Reading one face of a four-helix bundle through substitutions in a minibinder

The surface to be covered is a long, mostly helical face of the target, a four helix bundle protein from the Microgenomates group. Greasy side chains run along it, with basic and acidic residues among them and a small patch of threonine, glycine and alanine toward one side. The binder is a 92-residue minibinder that lays its first two helices across this face, while its third helix points away.

Target sequence: MKTYDIHERIYKFTVRVIVLVNKLPKTPSNLVIITQILRSVTSMGANDQEADGTLTKKDFINKFGIVRKENKETNFWLRLIADTNSKEIEKEAIEILAEGKELVAIISSILNKTRKK
Starting binder sequence: MSKKEKLEKVEKRLERLMKKVDKAAQKLLEKYEEGDKKKYYKALAEVQKIADEIADRLLELKAWEVIIYGKGTESAEIGKKILKKLEKKEAQ

Predicted complex (target, then binder):
Amino acid sequence: MKTYDIHERIYKFTVRVIVLVNKLPKTPSNLVIITQILRSVTSMGANDQEADGTLTKKDFINKFGIVRKENKETNFWLRLIADTNSKEIEKEAIEILAEGKELVAIISSILNKTRKK
Amino acid sequence: MSKKEKLEKVEKRLERLMKKVDKAAQKLLEKYEEGDKKKYYKALAEVQKIADEIADRLLELKAWEVIIYGKGTESAEIGKKILKKLEKKEAQ
Repeated sequence: MKTYDIHERIYKFTVRVIVLVNKLPKTPSNLVIITQILRSVTSMGANDQEADGTLTKKDFINKFGIVRKENKETNFWLRLIADTNSKEIEKEAIEILAEGKELVAIISSILNKTRKK
Repeated sequence: MSKKEKLEKVEKRLERLMKKVDKAAQKLLEKYEEGDKKKYYKALAEVQKIADEIADRLLELKAWEVIIYGKGTESAEIGKKILKKLEKKEAQ
């Protein structure tokens, strides 16, 4: 497992979410979901890039804390996509959600270890 | 402009914004496939900007719906309060 490159995993996760979103029917309910998940996943990706470029532990914790928050919100919207769309969309959303949940655990571990240093 | 015409104007703008975000997302995926991370993050910011604007227009749409079709003065006041918040945000 190449988990030491968490930034590459977040980068790829962001793309997987956007690919899924592009497949969603533009129904009124999906319109709300599309809007919210695009906001959270793009924020996740942007803050991850900024965290990777920080010079201090404090700045890293602040930025990566936002990544964790946006990751959790993105996971919520993935769950809602899975619960409210076709079986094909559900299957893909659940696979992406599984990665999203693993990312929250890894990010939480990184933040906890960084705070203790 | 009547309240229903204002509602229709927001609906038409949302249609344009949805097409715009689709194009921006496609451009982001193109830059990802090319491996151009600098342009990818530029495209990511554009998707984020458009998604934020869509969120504001959806809230504006809901505000007009409750003003026009809501039952009682409480619904209309909630809608007007939402519109005021959006006006303040956009003035900044």

In the starting model, the binder's helix 1 places Leu29 on the target's Ile18 and Val19, and Tyr32 on the target's Tyr11 and Val15. Its helix 2 places Tyr40 on that same Tyr11 and Val15, Leu44 on Thr42, Gly45 and Ala46, and Val47 on Leu38 and Thr42. Three salt bridges join binder to target: Asp22 to Lys26, Lys37 to Glu8, and Asp52 to Arg39. Every gain, loss and standstill below is a computed estimate, as are the structures; none of it has been measured.

Each candidate is compared with the parent sequence, the best design so far, which is at first the starting binder.

How would you classify the effect of changing aspartate 22 to threonine together with aspartate 52 to tyrosine: enhancing, neutral or detrimental? Detrimental, by a wide predicted margin, so the parent sequence stays. In the parent, Asp22 on helix 1 pairs with the target's Lys26, and Asp52 on helix 2 pairs with the target's Arg39. The model finds no trustworthy placement for the variant, so its new contacts can't be read. One inference is that tyrosine cannot offer Arg39 the negative charge that aspartate did, though the pair doesn't show which substitution does the harm.

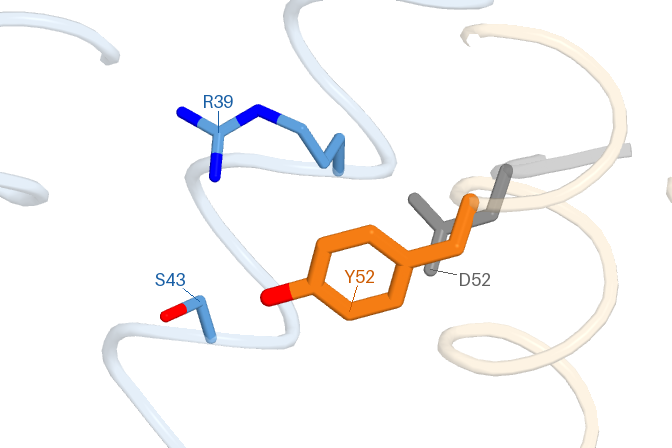
Aspartate 52 to tyrosine beside the target's Arg39 and Ser43, with the old side chain in gray, the new one in orange and the target's residues in blue. Dashes in these pictures mark polar contacts in a single prediction; a bond that most other predictions lack is treated as absent in the text.

Does changing valine 47 to glutamate, along with leucine 58 to valine, confer improved recognition of the target? No, recognition is predicted to worsen greatly, and the parent sequence is kept. Both residues sit on helix 2: Val47 rests on the target's Leu38 and Thr42, and Leu58 on its Thr35. The variant has no reliable modelled pose. A likely contributor is the glutamate, which would bring a charge to a spot where valine met the greasy Leu38, but the two substitutions came together.

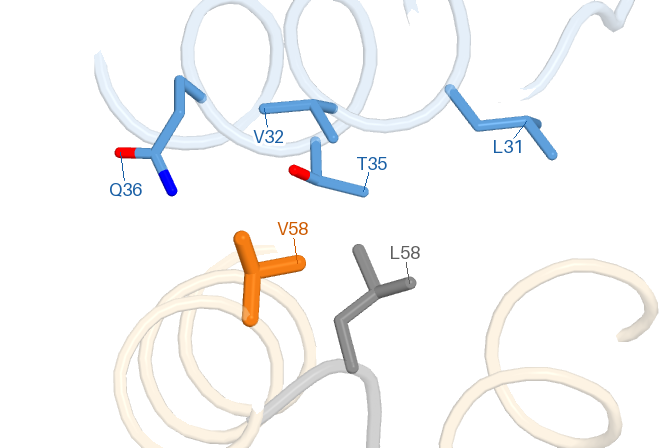
Leucine 58 to valine, near the target's Leu31, Val32, Thr35 and Gln36.

Is the pair aspartate 22 to asparagine and alanine 51 to methionine an upgrade over the parent sequence? No, it's a downgrade, and a large one by prediction; the parent carries on. Asparagine is close to aspartate in size but has no charge to pair with the target's Lys26. Ala51, on helix 2, only grazes the target's Thr35, Leu38 and Arg39. No dependable pose comes out of the model, so the cause stays open; perhaps the much longer methionine is too bulky for that close-set spot.

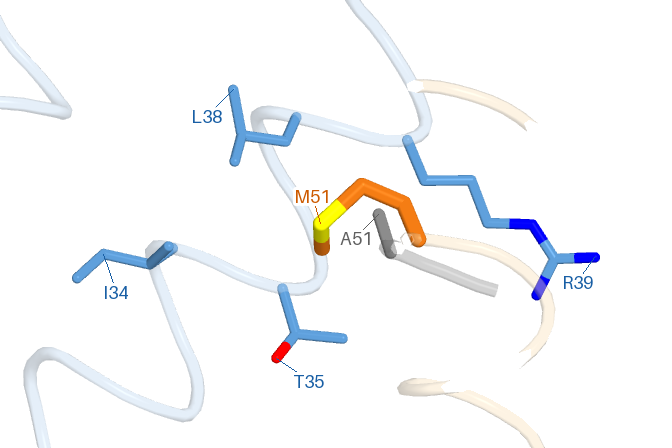
Alanine 51 to methionine, near the target's Ile34, Thr35, Leu38 and Arg39.

Would a binder with leucine 29 to glutamine and tyrosine 32 to glutamine hold the target more or less avidly than the parent? Less avidly, the prediction says, so the parent is retained. Here the new contacts can be read. Gln32 still touches the target's Tyr11 and Val15 and adds hydrogen bonds with Tyr11, one from its own backbone and one from its side chain to Tyr11's backbone. Gln29, however, leaves Ile18 and Val19 and touches only Val15, and Asp22 loses its salt bridge with Lys26. It may be that polar amides are a poor exchange for greasy and aromatic contact here, even with hydrogen bonds added.

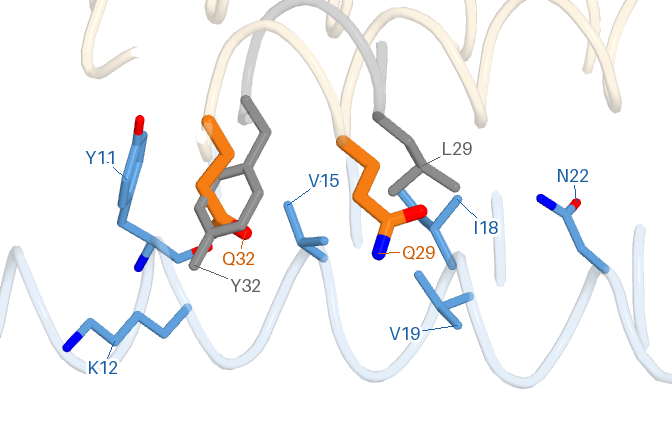
Tyrosine 32 to glutamine and leucine 29 to glutamine, near the target's Tyr11, Lys12, Val15, Ile18, Val19 and Asn22.

Should the variant with leucine 44 to arginine and valine 47 to glycine be considered a downgrade from the parent sequence? Yes, a steep one in the predictions, and it is set aside. Leu44 covers the target's Thr42, Gly45 and Ala46, while Val47 covers Leu38 and Thr42, so the pair alters two neighboring contacts on helix 2. The model can't place the variant with any assurance. Plausibly, a long charged arginine suits that small, uncharged patch badly, and glycine has no side chain to replace valine's contact.

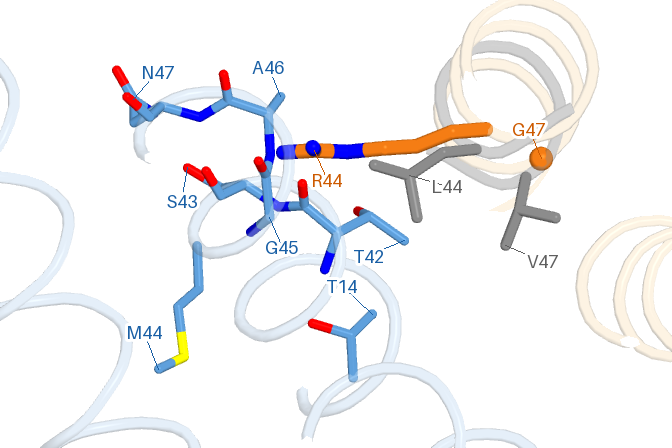
Leucine 44 to arginine and valine 47 to glycine, with the variant laid onto the parent's pose, near the target's Thr42, Gly45 and Ala46.

What does leucine 58 to isoleucine do to binding? Negative, as predicted, and the parent sequence remains. This substitution stands alone, and it is a gentle one: both side chains are greasy and of the same size, differing only in where they branch. Leu58 lies toward the end of helix 2 and touches the target's Thr35, and Ile58 touches Thr35 too. The listed contacts therefore don't explain the loss.

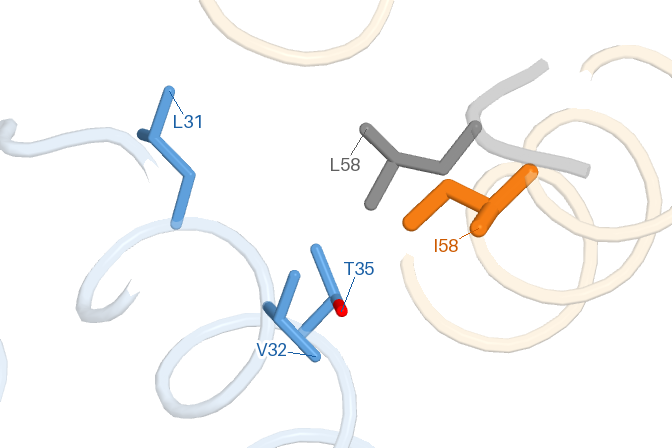
Leucine 58 to isoleucine, near the target's Leu31, Val32 and Thr35.

How would you classify leucine 29 to phenylalanine: enhancing, neutral or detrimental? Detrimental, with a large predicted drop, so leucine stays in the parent. Leu29 sits in the middle of the helix 1 contact, against the target's Ile18 and Val19. In the variant the whole binder is modelled in a different pose, with Phe29 against the target's Lys72, Glu73 and Phe76 instead. Phenylalanine is greasy as well, so greasiness alone is evidently not enough; its larger ring may simply not fit where leucine did.

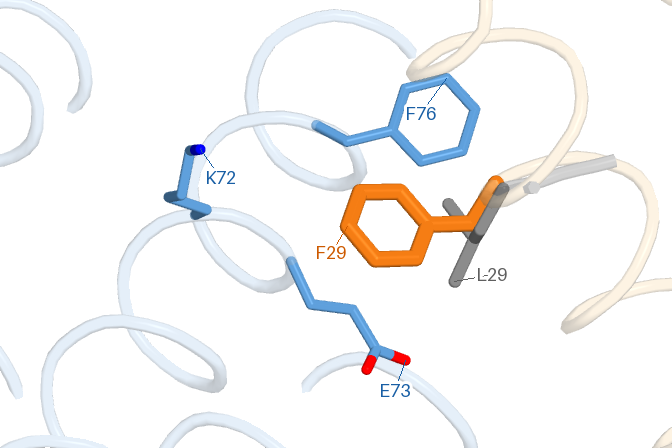
Leucine 29 to phenylalanine, with the old binder laid onto the new pose, near the target's Lys72, Glu73 and Phe76.

Does leucine 58 to glutamate improve recognition of the target? No, recognition is expected to be far worse, and the parent is unchanged. Leu58 gives the target's Thr35 a nonpolar contact, and once again it is the only residue altered. With glutamate there, the model no longer settles on a credible pose. The likeliest reading is that a negative charge is poorly suited to a place where a greasy side chain had been working.

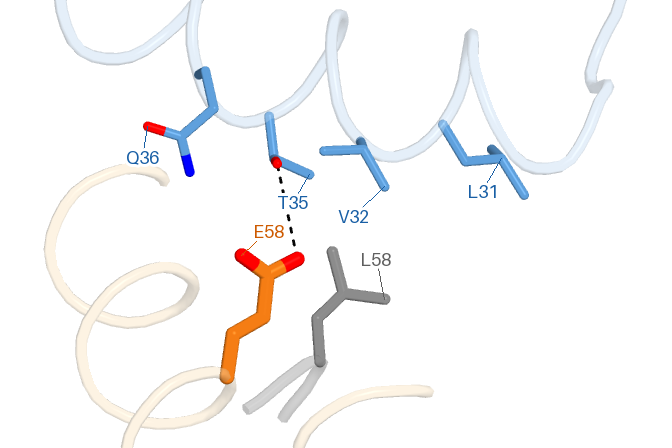
Leucine 58 to glutamate, near the target's Leu31, Val32, Thr35 and Gln36.

Is the combination of tyrosine 32 to methionine and alanine 55 to glutamine an upgrade for binding? No, it's a marked downgrade by prediction, and the parent sequence holds. Tyr32 lays its ring on the target's Tyr11 and Val15, while Ala55, on helix 2, rests against Arg39. The variant's pose is too uncertain to interpret. Methionine is greasy but has no aromatic ring, and glutamine is much larger than alanine; either could matter, and the pair cannot separate them.

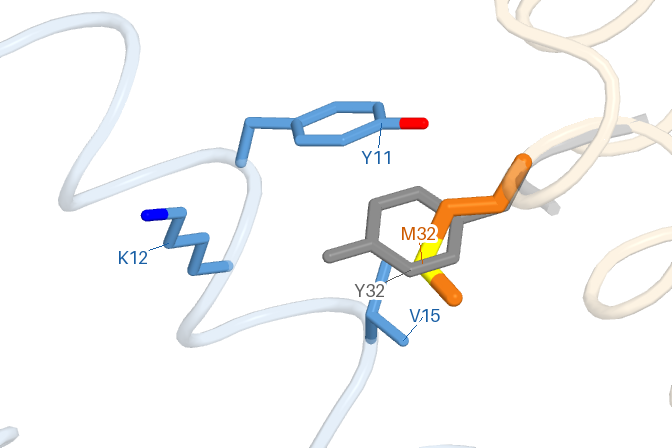
Tyrosine 32 to methionine, near the target's Tyr11, Lys12 and Val15.

Would the serine 75 to alanine variant bind more or less avidly than the parent sequence? More avidly, according to the prediction, so Ala75 is carried forward in a new parent. Residue 75 lies on helix 3, away from the target, and neither the serine nor the alanine makes a lasting contact with it. The interface offers no explanation. Any benefit would have to be indirect, perhaps through the binder's own helix, which alanine generally suits well.

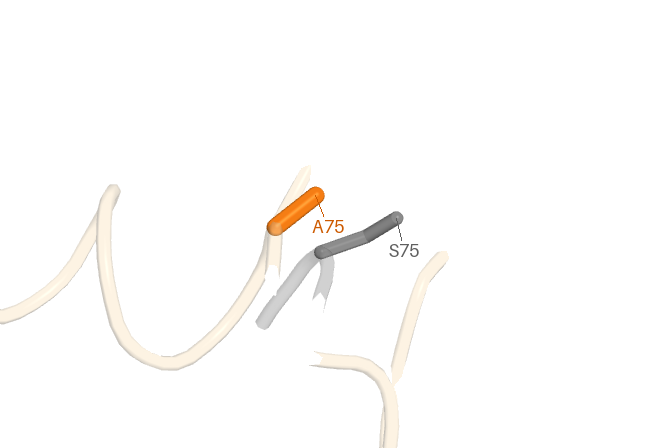
Serine 75 to alanine on helix 3, with no target residue close enough to be drawn.

Should tyrosine 41 to tryptophan be considered a downgrade from this new parent? Yes, and a severe one as modelled; tyrosine is kept. Tyr41 on helix 2 touches the target's Gln49. Trp41 keeps that contact and adds Gly45, yet contacts elsewhere on the helix disappear: Val47 with Leu38, Asp52 with Arg39, and Ala55 with Arg39. Perhaps the bulkier ring system can only be accommodated at its neighbors' expense.

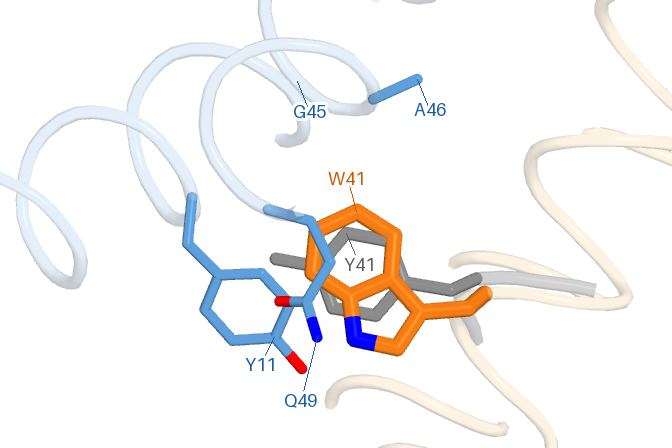
Tyrosine 41 to tryptophan, near the target's Tyr11, Gly45, Ala46 and Gln49.

What is the effect of valine 21 to leucine plus tyrosine 32 to lysine? Negative, and strongly so in the prediction, leaving the parent as it was. Val21 has only a marginal contact with the target's Leu38, whereas Tyr32 sits squarely on Tyr11 and Val15. No firm pose emerges for the variant. Lysine swaps an aromatic ring for a flexible, positively charged chain, which makes it the more likely source of trouble, though the pairing leaves that unproven.

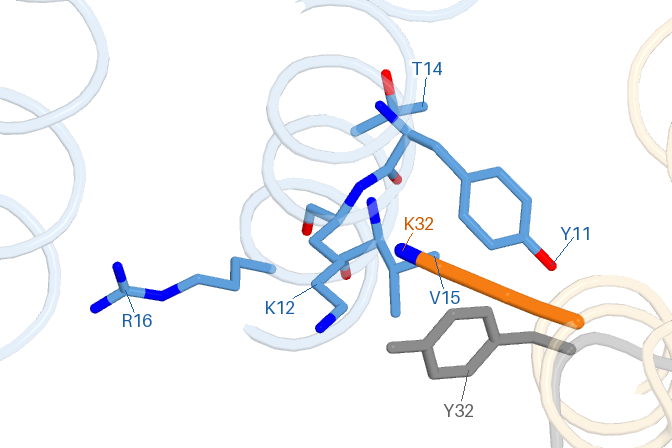
Tyrosine 32 to lysine, with the variant laid onto the parent's pose, near the target's Tyr11, Lys12, Thr14, Val15 and Arg16.

How would you classify tyrosine 40 to phenylalanine with leucine 59 to alanine: enhancing, neutral or detrimental? Enhancing, the model predicts, and both substitutions enter the parent sequence. Phe40 keeps the contact that Tyr40 made with the target's Tyr11 and Val15, and nearby Tyr41 now reaches Tyr11 as well. Residue 59 has no lasting contact with the target before or after. Losing a hydroxyl may suit the greasy surroundings of position 40, but the gain belongs to the pair.

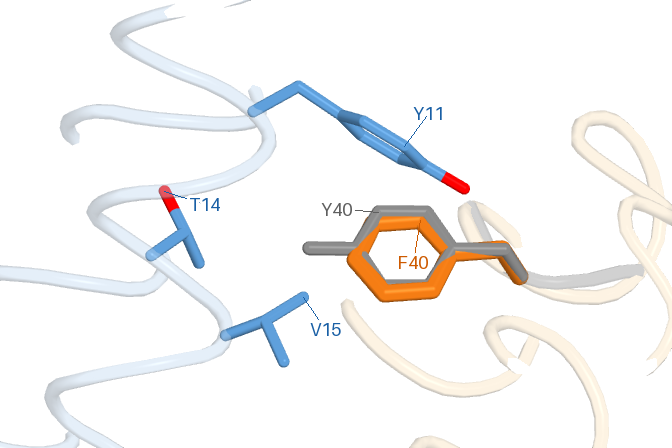
Tyrosine 40 to phenylalanine, near the target's Tyr11, Thr14 and Val15.

Does tyrosine 32 to phenylalanine, joined with alanine 55 to proline, confer improved recognition? No, it is predicted to worsen recognition badly, and the parent stays. Phenylalanine retains the ring that Tyr32 sets on the target's Tyr11 and Val15. Proline is the more drastic change: Ala55 lies within helix 2, and proline tends to break or kink a helix. That is the natural suspect, but with no confident placement, the contacts cannot confirm it.

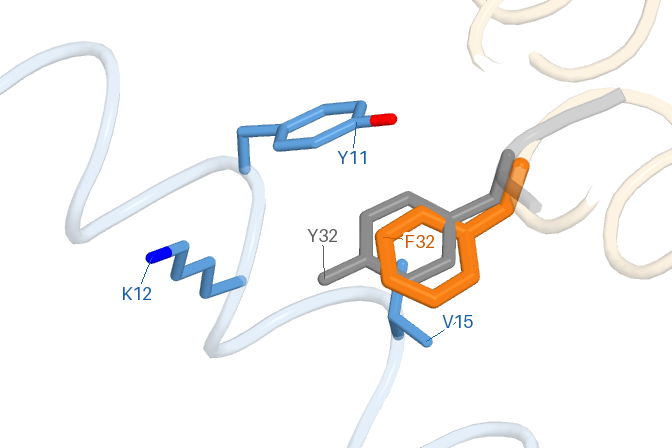
Tyrosine 32 to phenylalanine, near the target's Tyr11, Lys12 and Val15.

Is alanine 25 to methionine with glutamine 48 to histidine an upgrade over the parent sequence? Yes, it's a predicted upgrade, and both substitutions are carried forward. On helix 1, Ala25 only grazed the target's Ile18 and Asn22; Met25 lies firmly against Ile18, Val21, Asn22 and Leu38. On helix 2, Gln48 touched Thr42, while the His48 side chain hydrogen-bonds to Thr42 and to the backbone of Arg39, and touches both residues. More greasy contact and added hydrogen bonds are each a plausible reason, and their shares are unknown.

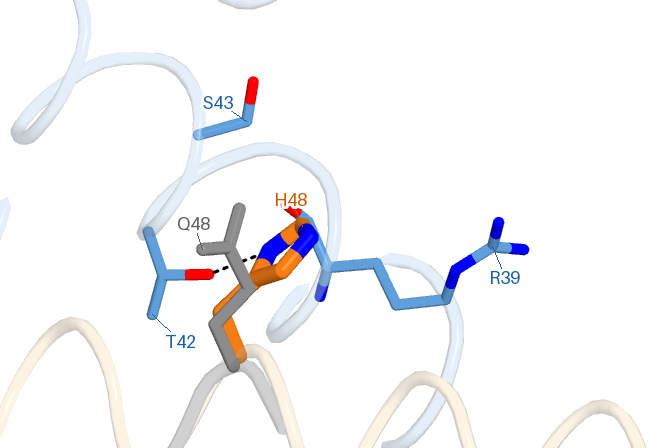
Glutamine 48 to histidine, near the target's Arg39, Thr42 and Ser43.

With aspartate 22 to valine and tyrosine 32 to phenylalanine, would the binder hold the target more or less avidly? About equally, by prediction, so the parent sequence is left in place. Val22 gives up the salt bridge with the target's Lys26 and barely meets Lys26 or Asn22. Phe32 keeps the contact with Tyr11 and Val15. Elsewhere Leu58 gains Leu31, and Met25 loses Asn22. Perhaps the ring matters more than the hydroxyl at position 32, although offsetting effects within the pair can't be excluded.

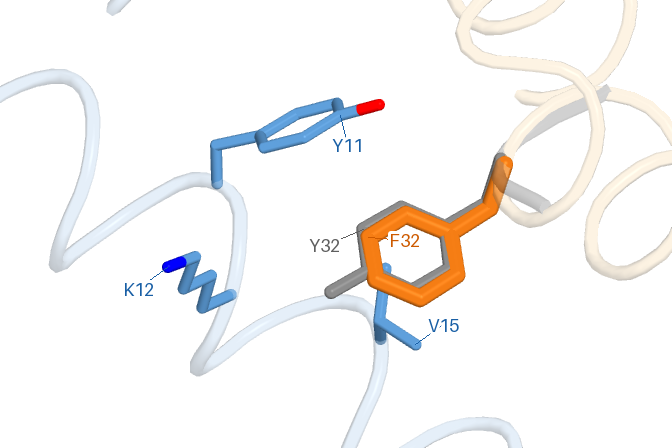
Tyrosine 32 to phenylalanine, near the target's Tyr11, Lys12 and Val15.

Should phenylalanine 40 to valine with tyrosine 41 to lysine be considered a downgrade? Yes, a large one in the computed ranking, and the parent sequence is kept. Phe40 had rested on the target's Tyr11 and Val15; Val40 merely brushes Gln49. Tyr41 had touched Tyr11 and Gln49; Lys41 only skims Gln49 and Glu50. Lys37 also loses both its salt bridge with Glu8 and its contact with Tyr11, while Tyr32 gains Thr14. Removing two aromatic rings at once probably leaves Tyr11 poorly covered.

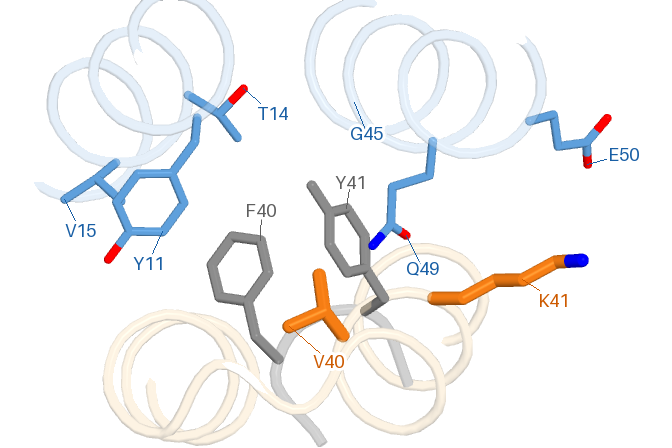
Tyrosine 41 to lysine and phenylalanine 40 to valine, near the target's Tyr11, Thr14, Val15, Gly45, Gln49 and Glu50.

The best design overall is therefore the parent carrying Met25, Phe40, His48, Ala59 and Ala75, and it is predicted to be far better than the starting binder.

Final binder sequence: MSKKEKLEKVEKRLERLMKKVDKAMQKLLEKYEEGDKKKFYKALAEVHKIADEIADRLAELKAWEVIIYGKGTEAAEIGKKILKKLEKKEAQ

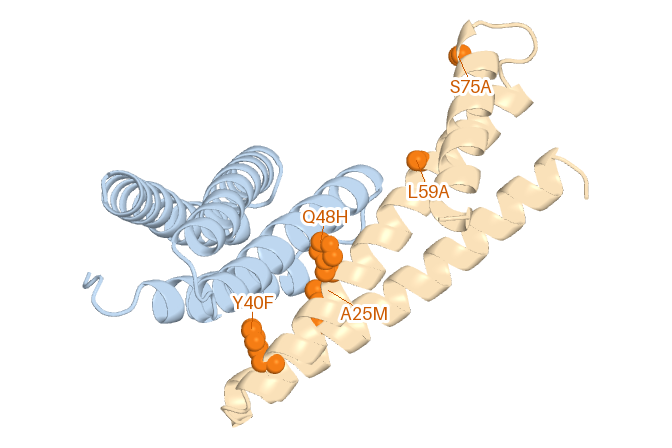
The whole final complex, with the target in pale blue, the binder in pale orange and the side chains that differ from the start as orange spheres.

What, then, does this target want from a binder? The predictions favor aromatic rings over the target's Tyr11 and Val15. At binder position 32, tyrosine serves, and phenylalanine held level when paired with Val22; glutamine, methionine and lysine appeared only in losing pairs. Position 40 favors phenylalanine, with the caution that it arrived alongside Ala59. Position 41 favors tyrosine: tryptophan lost on its own, and lysine lost in a pair.

Around these rings, the target asks for greasy side chains of the right shape. Leucine is favored at 29, where phenylalanine alone shifted the pose, and at 58, where isoleucine and glutamate each lost alone. Leu44 and Val47 look worth keeping, though they were tested only in pairs. Methionine at 25 and histidine at 48 are favored together. Small alanines at 51 and 55 seem prudent, again on paired evidence.

Among the charges, Asp52 facing Arg39 and Lys37 facing Glu8 are sensible to keep. Asp22 facing Lys26 looks less essential, since one pair without it held level. What the predictions advise against is placing charge where greasy contact does the work, adding bulk where the fit is already close, and risking proline within helix 2.